The target was RadC, a gammaproteobacterial protein annotated as a DNA repair protein. The site lay mainly on its C-terminal loops and nearby helices, and the binder was a nanobody.

Target sequence: MKLLSELSEQELIEEAKNILYKRMLNEGKELDSPKAVRDYLHLALGEEEREVFAVIFLNNRHQVIEFEKMFFGTIDSSAVYPREIAKAALKHNSAALIIAHNHPSGDMTPSNADKQITTRIVDAMGLLDIRVLDHFIVGNDSPYSFAEHGLL

Starting nanobody: QVQLVESGGGLVQAGASLRLSCAASGSFDINYIQAMGWYRQAPGKQRELVAAIYAFTGGTNYADSVKGRFTISRDRAKNMVYLQMNSLKPEDTAVYYCNFKLQGRGGFYDSWGQGTQVTVSS

Here is the predicted structure of the unmutated complex.
Amino acid sequence: MKLLSELSEQELIEEAKNILYKRMLNEGKELDSPKAVRDYLHLALGEEEREVFAVIFLNNRHQVIEFEKMFFGTIDSSAVYPREIAKAALKHNSAALIIAHNHPSGDMTPSNADKQITTRIVDAMGLLDIRVLDHFIVGNDSPYSFAEHGLL
Amino acid sequence: QVQLVESGGGLVQAGASLRLSCAASGSFDINYIQAMGWYRQAPGKQRELVAAIYAFTGGTNYADSVKGRFTISRDRAKNMVYLQMNSLKPEDTAVYYCNFKLQGRGGFYDSWGQGTQVTVSS
Repeated sequence: MKLLSELSEQELIEEAKNILYKRMLNEGKELDSPKAVRDYLHLALGEEEREVFAVIFLNNRHQVIEFEKMFFGTIDSSAVYPREIAKAALKHNSAALIIAHNHPSGDMTPSNADKQITTRIVDAMGLLDIRVLDHFIVGNDSPYSFAEHGLL
Repeated sequence: QVQLVESGGGLVQAGASLRLSCAASGSFDINYIQAMGWYRQAPGKQRELVAAIYAFTGGTNYADSVKGRFTISRDRAKNMVYLQMNSLKPEDTAVYYCNFKLQGRGGFYDSWGQGTQVTVSS
């Protein structure tokens, strides 16, 4: 194990992501982990220079199974494929999802495209009995929650 | 299906407090609850959101008219939702409805209680 003074900036960032990921796995295990989820997503997606669409896969008790960055580039209905989300969810034996993407501009305001793709994903996952718990937008501040703004 | 039963309403003087309770029962999966909340409807008015708590995040949302006076809370083990109403004003007079928003196969749907009357006299 290296001393903190010996770690590069990138090594420090990766260690921080690991710490936050572990908190997300454990914190709120029986309820929710909204702080842990927000903190992890903020760090994991905050440095991305392009739009990245990611999914947190959850079991039936809403405990985290896995995090995947799934789609890259402008996020809209033609760039996000519910079929691929469904395949990944079934692979992980997931009962619920949290979806997220970043806005490289830092502005966390949902676009109409963001709202439309969210509805499409909720509808598609619902046919498979997979719940979509929230959609977070990552920008310059604490991630924006669709659910807390009545959009989900 | 979920059935919601409100209790705790009544007639009180301005400045008083009330605590509303909502008991959820019936055949439903608690993991499909998206949000829980309280709405109110005064005579001749549209039903309006009073307070909500979002199931996953635990975040809360309040109508501007009740911020700082009302507090929503839940007991997940008992499937109960509460509304603590402090510093009541005559303007708070309404029927208060418990609401659960749930995920179903065709999207979200709402379940509503029958309502409990809150009357605040001057």

Numbering is sequential along each chain and follows no antibody scheme. At the start, CDR1 met target D129, R131, L133 and L152, CDR2 covered a patch including target I98, F136 and E148, and CDR3 reached target V122, D129, V132 and L152. Every gain, loss and structure described here was a computational estimate, not a measurement.

## Round 1: F56->G

In CDR2, F56 rested against hydrophobic target residues I98, L133 and F136. Removing its ring was expected to enhance affinity, and the variant became the template. G56 only grazed the target, but neighbouring T57 gained a backbone-to-backbone hydrogen bond with target S33 and contact with V37. Glycine may have let the loop settle closer, outweighing some lost CDR1 contacts.

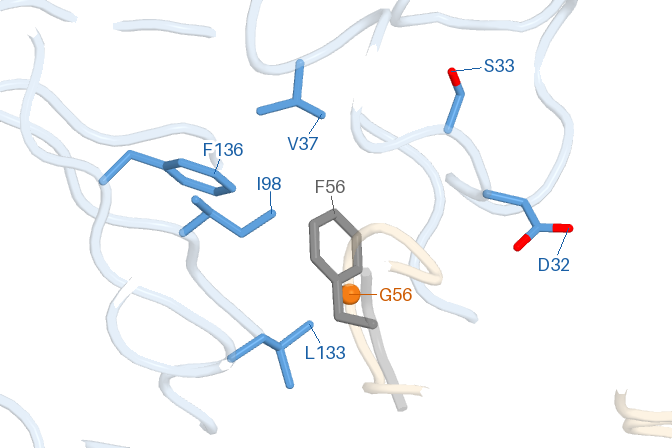
F56->G, with the old residue in gray, the new in orange and target residues, including S33, I98 and L133, in blue. Dashes in these pictures mark polar contacts in a single prediction; the description keeps to bonds found in a majority of the models.

## Round 2: A35->S/G56->F

A35 in CDR1 had no steady partner, while G56 skimmed target L31, I98 and L133. The pair was expected to reduce affinity. S35 found no partner either, and the restored ring regained its packing while binder T57 lost its bond to target S33. This suggested that backbone pairing mattered more here than hydrophobic bulk.

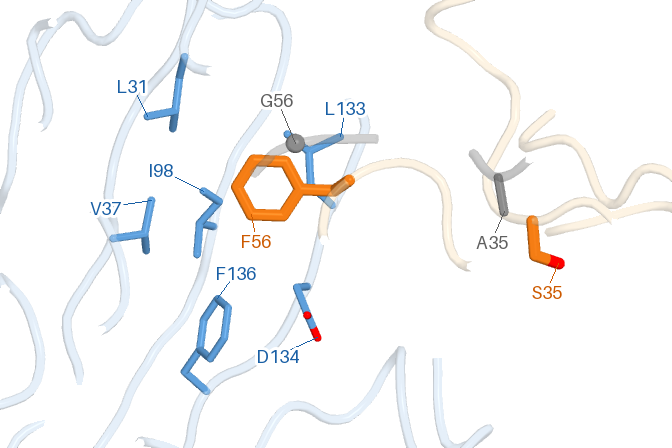
A35->S/G56->F with target L31, I98, L133 and F136.

## Round 3: N31->Q/Q34->V/F108->L

In CDR1, N31 touched target N60 and bonded through its backbone to R131, while Q34 hydrogen-bonded to the target's L133 backbone. F108 in CDR3 lay against target L152. A large reduction in affinity was expected. The complex could not be modelled reliably, so no single swap could be blamed.

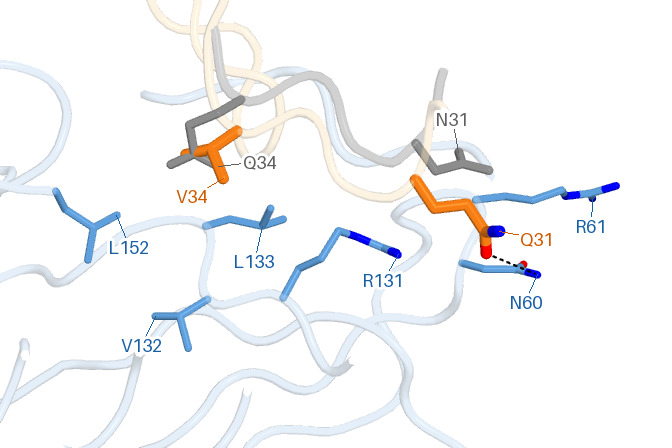
N31->Q/Q34->V with target N60, R131, L133 and L152.

## Round 4: Y32->S

The ring of Y32 in CDR1 leaned on target R131. Serine was expected to reduce affinity. It hardly reached the arginine, probably giving up the broad contact that an aromatic face offers that long, flat-ended side chain.

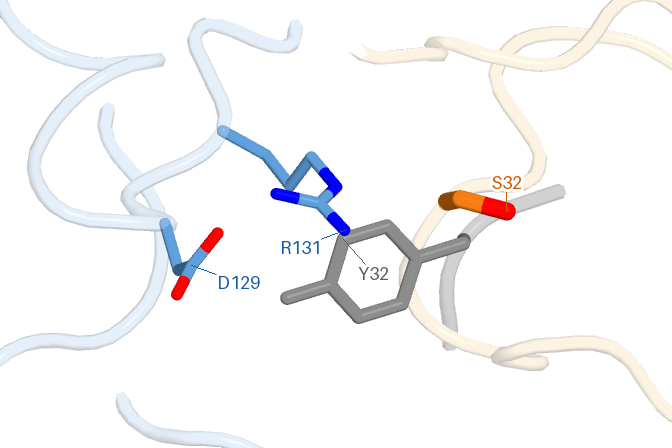
Y32->S beside target D129 and R131.

## Round 5: N31->Q/A35->S

Binder N31 contacted target N60 and R131, whereas A35 had no regular contact. Together, the swaps were expected to reduce affinity. Q31 kept the same partners and S35 added none, so the contacts did not explain the drop.

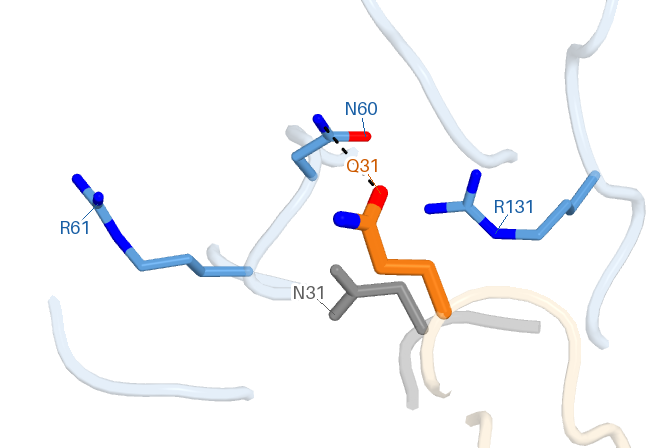
N31->Q near target N60, R61 and R131.

## Round 6: G59->I

G59 in CDR2 brushed target P34 and E148. Isoleucine was expected to reduce affinity sharply. It packed against both, plus target F136 and A147, but binder Y54 lost contact with target E148. The branched side chain may have crowded a close-fitting loop.

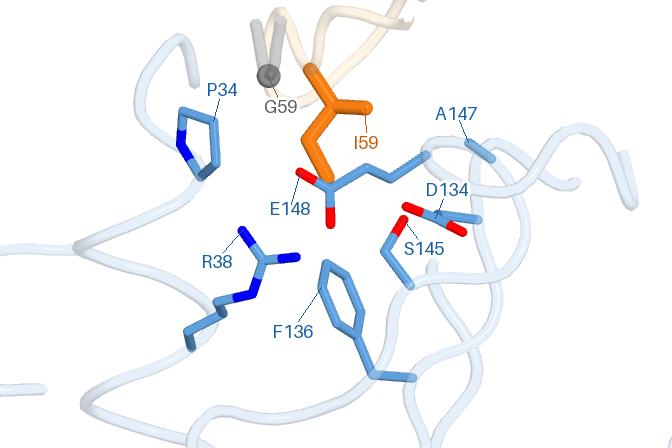
G59->I among target P34, F136, A147 and E148.

## Round 7: N31->K/K101->R

Binder N31 met target N60 and R131, and K101 in CDR3 hydrogen-bonded to the backbone of target L152. The expected effect was reduced affinity. R101 kept that bond, K31 shifted its packing from target N60 to R131, and binder R74 lost a salt bridge to target D32. That loss, or a positive charge beside target R131, may have contributed.

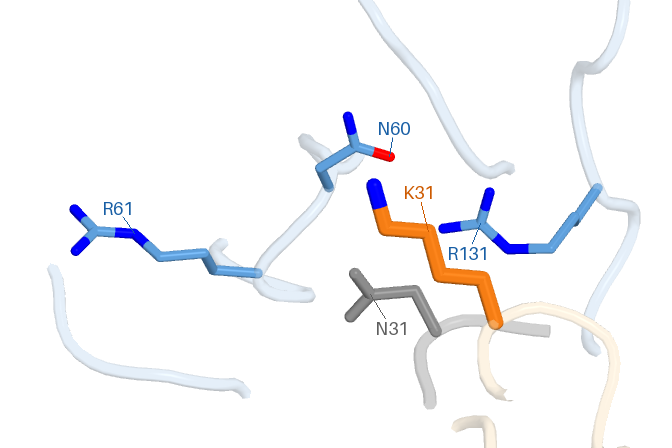
N31->K near target N60, R61 and R131.

## Round 8: N31->Q/Q34->V

These CDR1 swaps replaced the residues contacting target N60, R131 and L133, this time leaving binder F108 alone. They were expected to reduce affinity greatly, and no dependable binding arrangement emerged. F108->L was thus unnecessary for the drop in round 3. Valine's inability to replace glutamine's side-chain hydrogen bond may have mattered on this template.

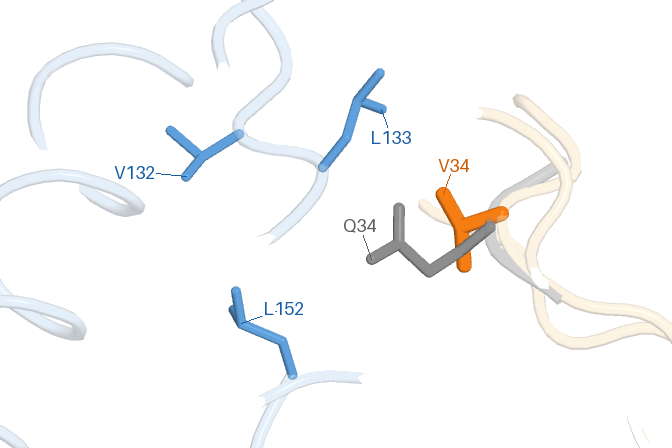
Q34->V, laid onto the earlier design's pose, with target V132, L133 and L152.

## Round 9: A35->S/Y54->V

Binder A35 still lacked a partner, and Y54 in CDR2 covered target A147 and E148. This combination was expected to enhance affinity and became the template. V54 kept both contacts, S35 made no steady one, and binder N61 reached target E148, although N31 and T57 lost some packing. Valine may have fitted more compactly, but neither swap was tested alone.

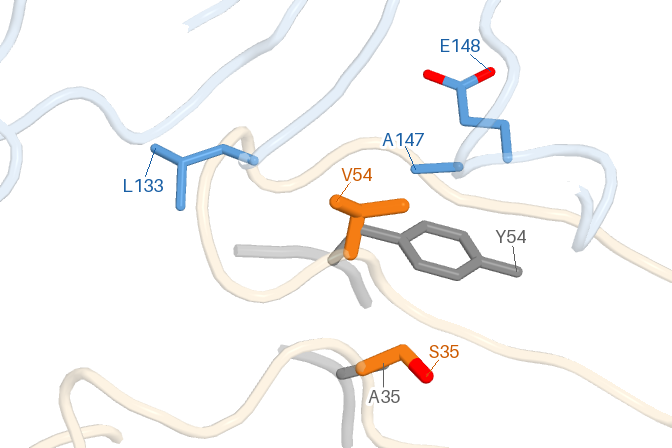
A35->S/Y54->V with target L133, A147 and E148.

## Round 10: Q34->V/G104->N/F108->L

Binder Q34 bonded to target L133 and, like F108, now touched target L152. G104 in CDR3 had no stable contact. Enhanced affinity was expected, and all three swaps were carried forward.

V34 packed against target L133 and L152, L108 stayed on L152, and N104 grazed target G126. Binder S35 gained a hydrogen bond to the L152 backbone, and binder L49 and N61 reached target H149, while T57 lost its bond to target S33. Unlike in rounds 3 and 8, S35 and V54 were present and N31 was unchanged. The serine's new bond may have compensated for the glutamine's.

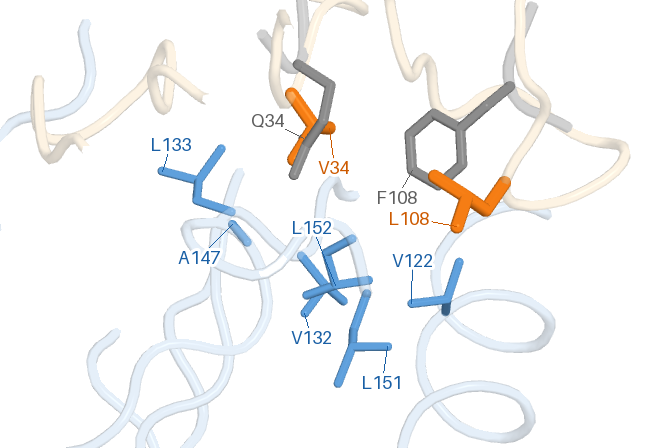
Q34->V/F108->L with target V122, L133 and L152.

## Round 11: K101->Q

Binder K101 now lay along target G150 and L152. Glutamine was expected to reduce affinity severely, and the nanobody could not be placed with confidence. Because L152 ended the modelled target chain, lysine's positive charge may have suited the terminal carboxylate.

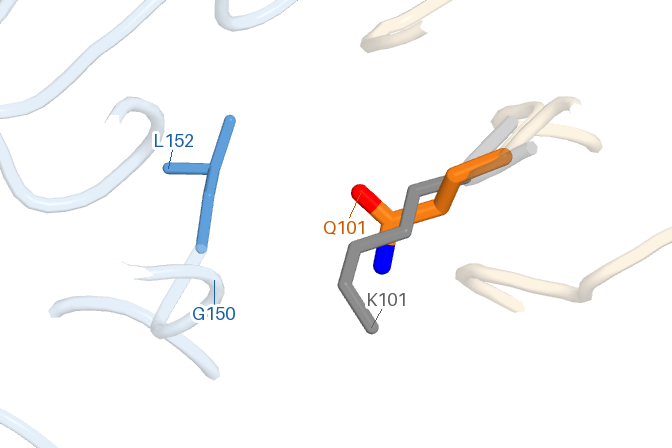
K101->Q beside target G150 and L152.

## Round 12: N31->Q

By this stage, binder N31 held only its backbone hydrogen bond to target R131. Alone, the swap was expected to enhance affinity, and it joined the template. The longer Q31 kept the bond and also packed against R131. That may have helped, but the earlier losses with combinations containing Q31 or K31 suggested a dependence on context.

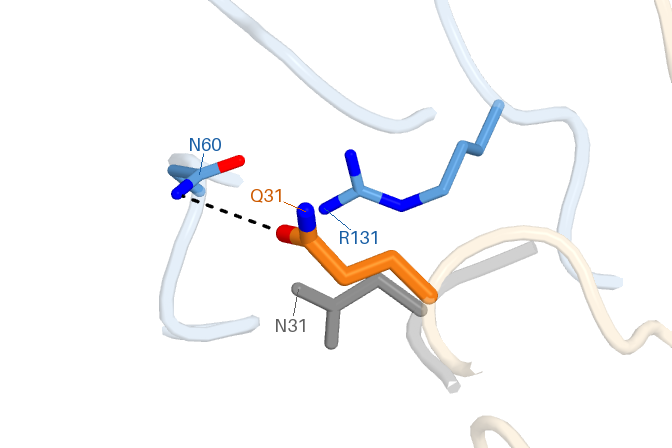
N31->Q with target N60 and R131.

## Round 13: N104->F

N104 in CDR3 made only glancing contact with target G126. A steep reduction in affinity was expected. Phenylalanine found no lasting partner, binder Q103 lost its hydrogen bond to target V122, and binder V34 and A52 lost packing. An exposed ring may have disturbed the loop and shifted the interface.

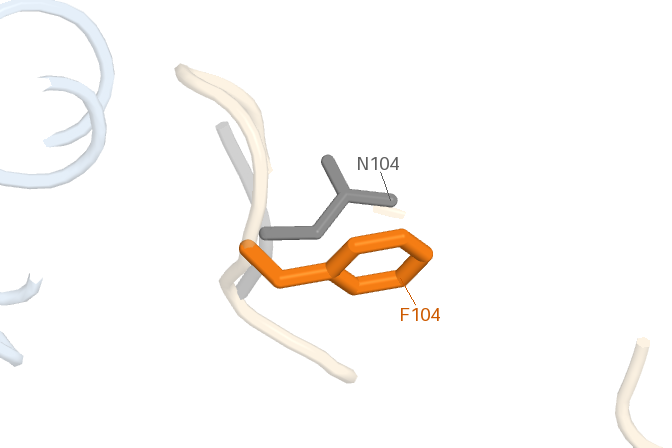
N104->F, with no target residue close enough to draw.

## Round 14: V54->H

V54 in CDR2 sat against target A147 and E148. Histidine was expected to reduce affinity greatly. No trustworthy model showed why. Tyrosine had been accommodated earlier, so histidine's polarity seemed a likelier cause than size alone.

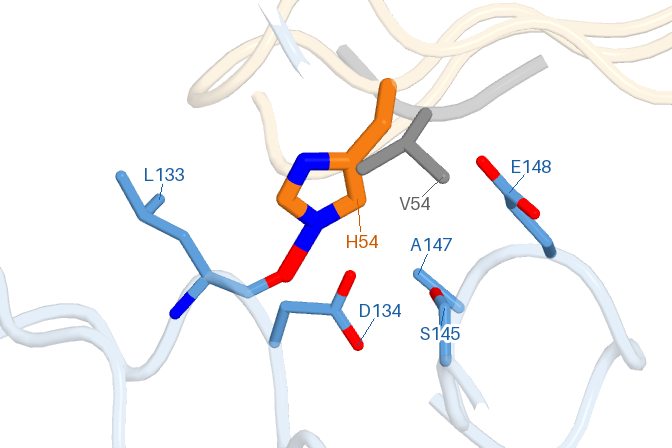
V54->H with target D134, A147 and E148.

## Round 15: Y32->W/Q103->T

Binder Y32 rested on target R131, while Q103 in CDR3 hydrogen-bonded to the backbones of target V122, I130 and V132. The two swaps were expected to reduce affinity by a wide margin. W32 spread across target D129, I130 and R131, but T103 scarcely reached V122. Threonine was probably too short to keep the bonds, though tryptophan's share remained unknown.

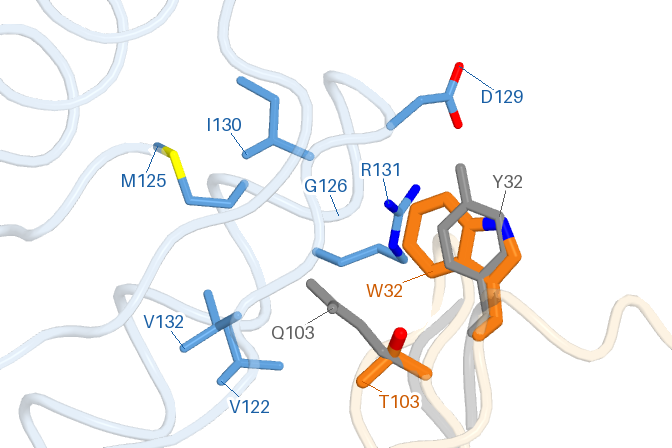
Y32->W/Q103->T with target V122, I130, R131 and V132.

## Round 16: T57->I/G59->L

In CDR2, T57 pressed on target P34, and G59 lightly touched target P34 and E148. Affinity was expected to be much reduced, and the binding geometry was left uncertain. Crowding at position 59 would agree with round 6, but the swaps could not be separated.

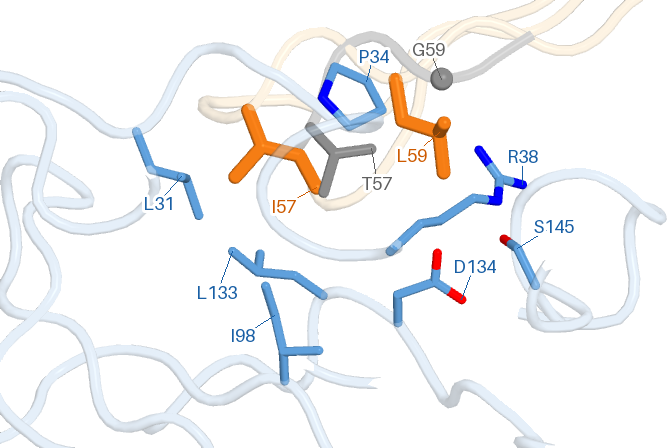
T57->I/G59->L with target L31, P34, R38 and L133.

## Round 17: T60->Y/K101->S

T60 in CDR2 skimmed target E148, and binder K101 lay against target G150 and L152. The pair was expected to reduce affinity, leaving the template unchanged. Y60 remained peripheral, and S101 hydrogen-bonded to the target's L152 backbone, so a modelled complex did not require charge there. Losing lysine's packing, along with the bond from binder Q103 to target V122, may have been the cost.

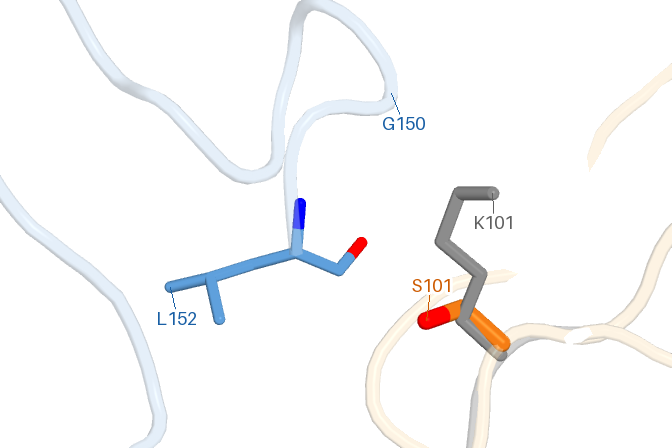
K101->S beside target G150 and L152.

## What the target favored

The best design came from round 12 and carried N31->Q/Q34->V/A35->S/Y54->V/F56->G/G104->N/F108->L. Together, these swaps were expected to enhance affinity greatly over the start, and the interface was predicted with confidence.

Final nanobody: QVQLVESGGGLVQAGASLRLSCAASGSFDIQYIVSMGWYRQAPGKQRELVAAIVAGTGGTNYADSVKGRFTISRDRAKNMVYLQMNSLKPEDTAVYYCNFKLQNRGGLYDSWGQGTQVTVSS

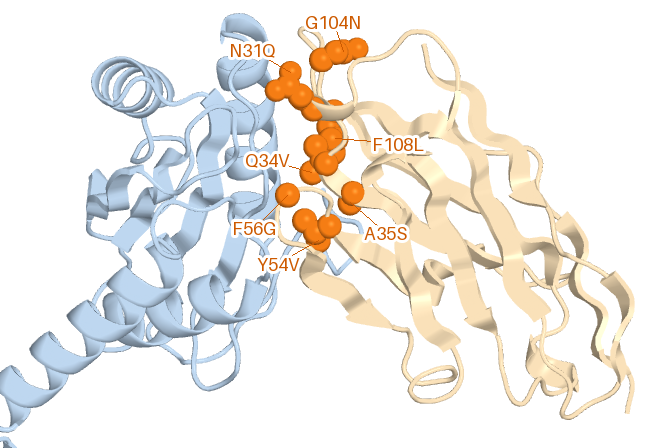
The final complex, with the target in pale blue, the binder in pale orange and side chains that differ from the start as orange spheres.

The predictions favored a binder that surrounded target L152 with compact hydrophobic side chains at 34 and 108, a hydrogen-bonding serine at 35 and lysine at 101. They also favored glutamine at 103 to reach the target backbone, and an aromatic residue at 32 alongside Q31 against target R131. Binder R105 and R76 supplied salt bridges to target D129 and E30. In CDR2, the preference was for valine at 54 against target A147 and E148 and glycines at 56 and 59, with N61 bonding to target E148 and H149.

The predictions argued against bulk at binder positions 56 and 59, phenylalanine at 104, histidine at 54, replacing K101 and shortening Y32 or, probably, Q103. Q31 and V34 appeared in improved designs only after their surroundings had changed, so a swap disfavored in one combination was worth retesting in another.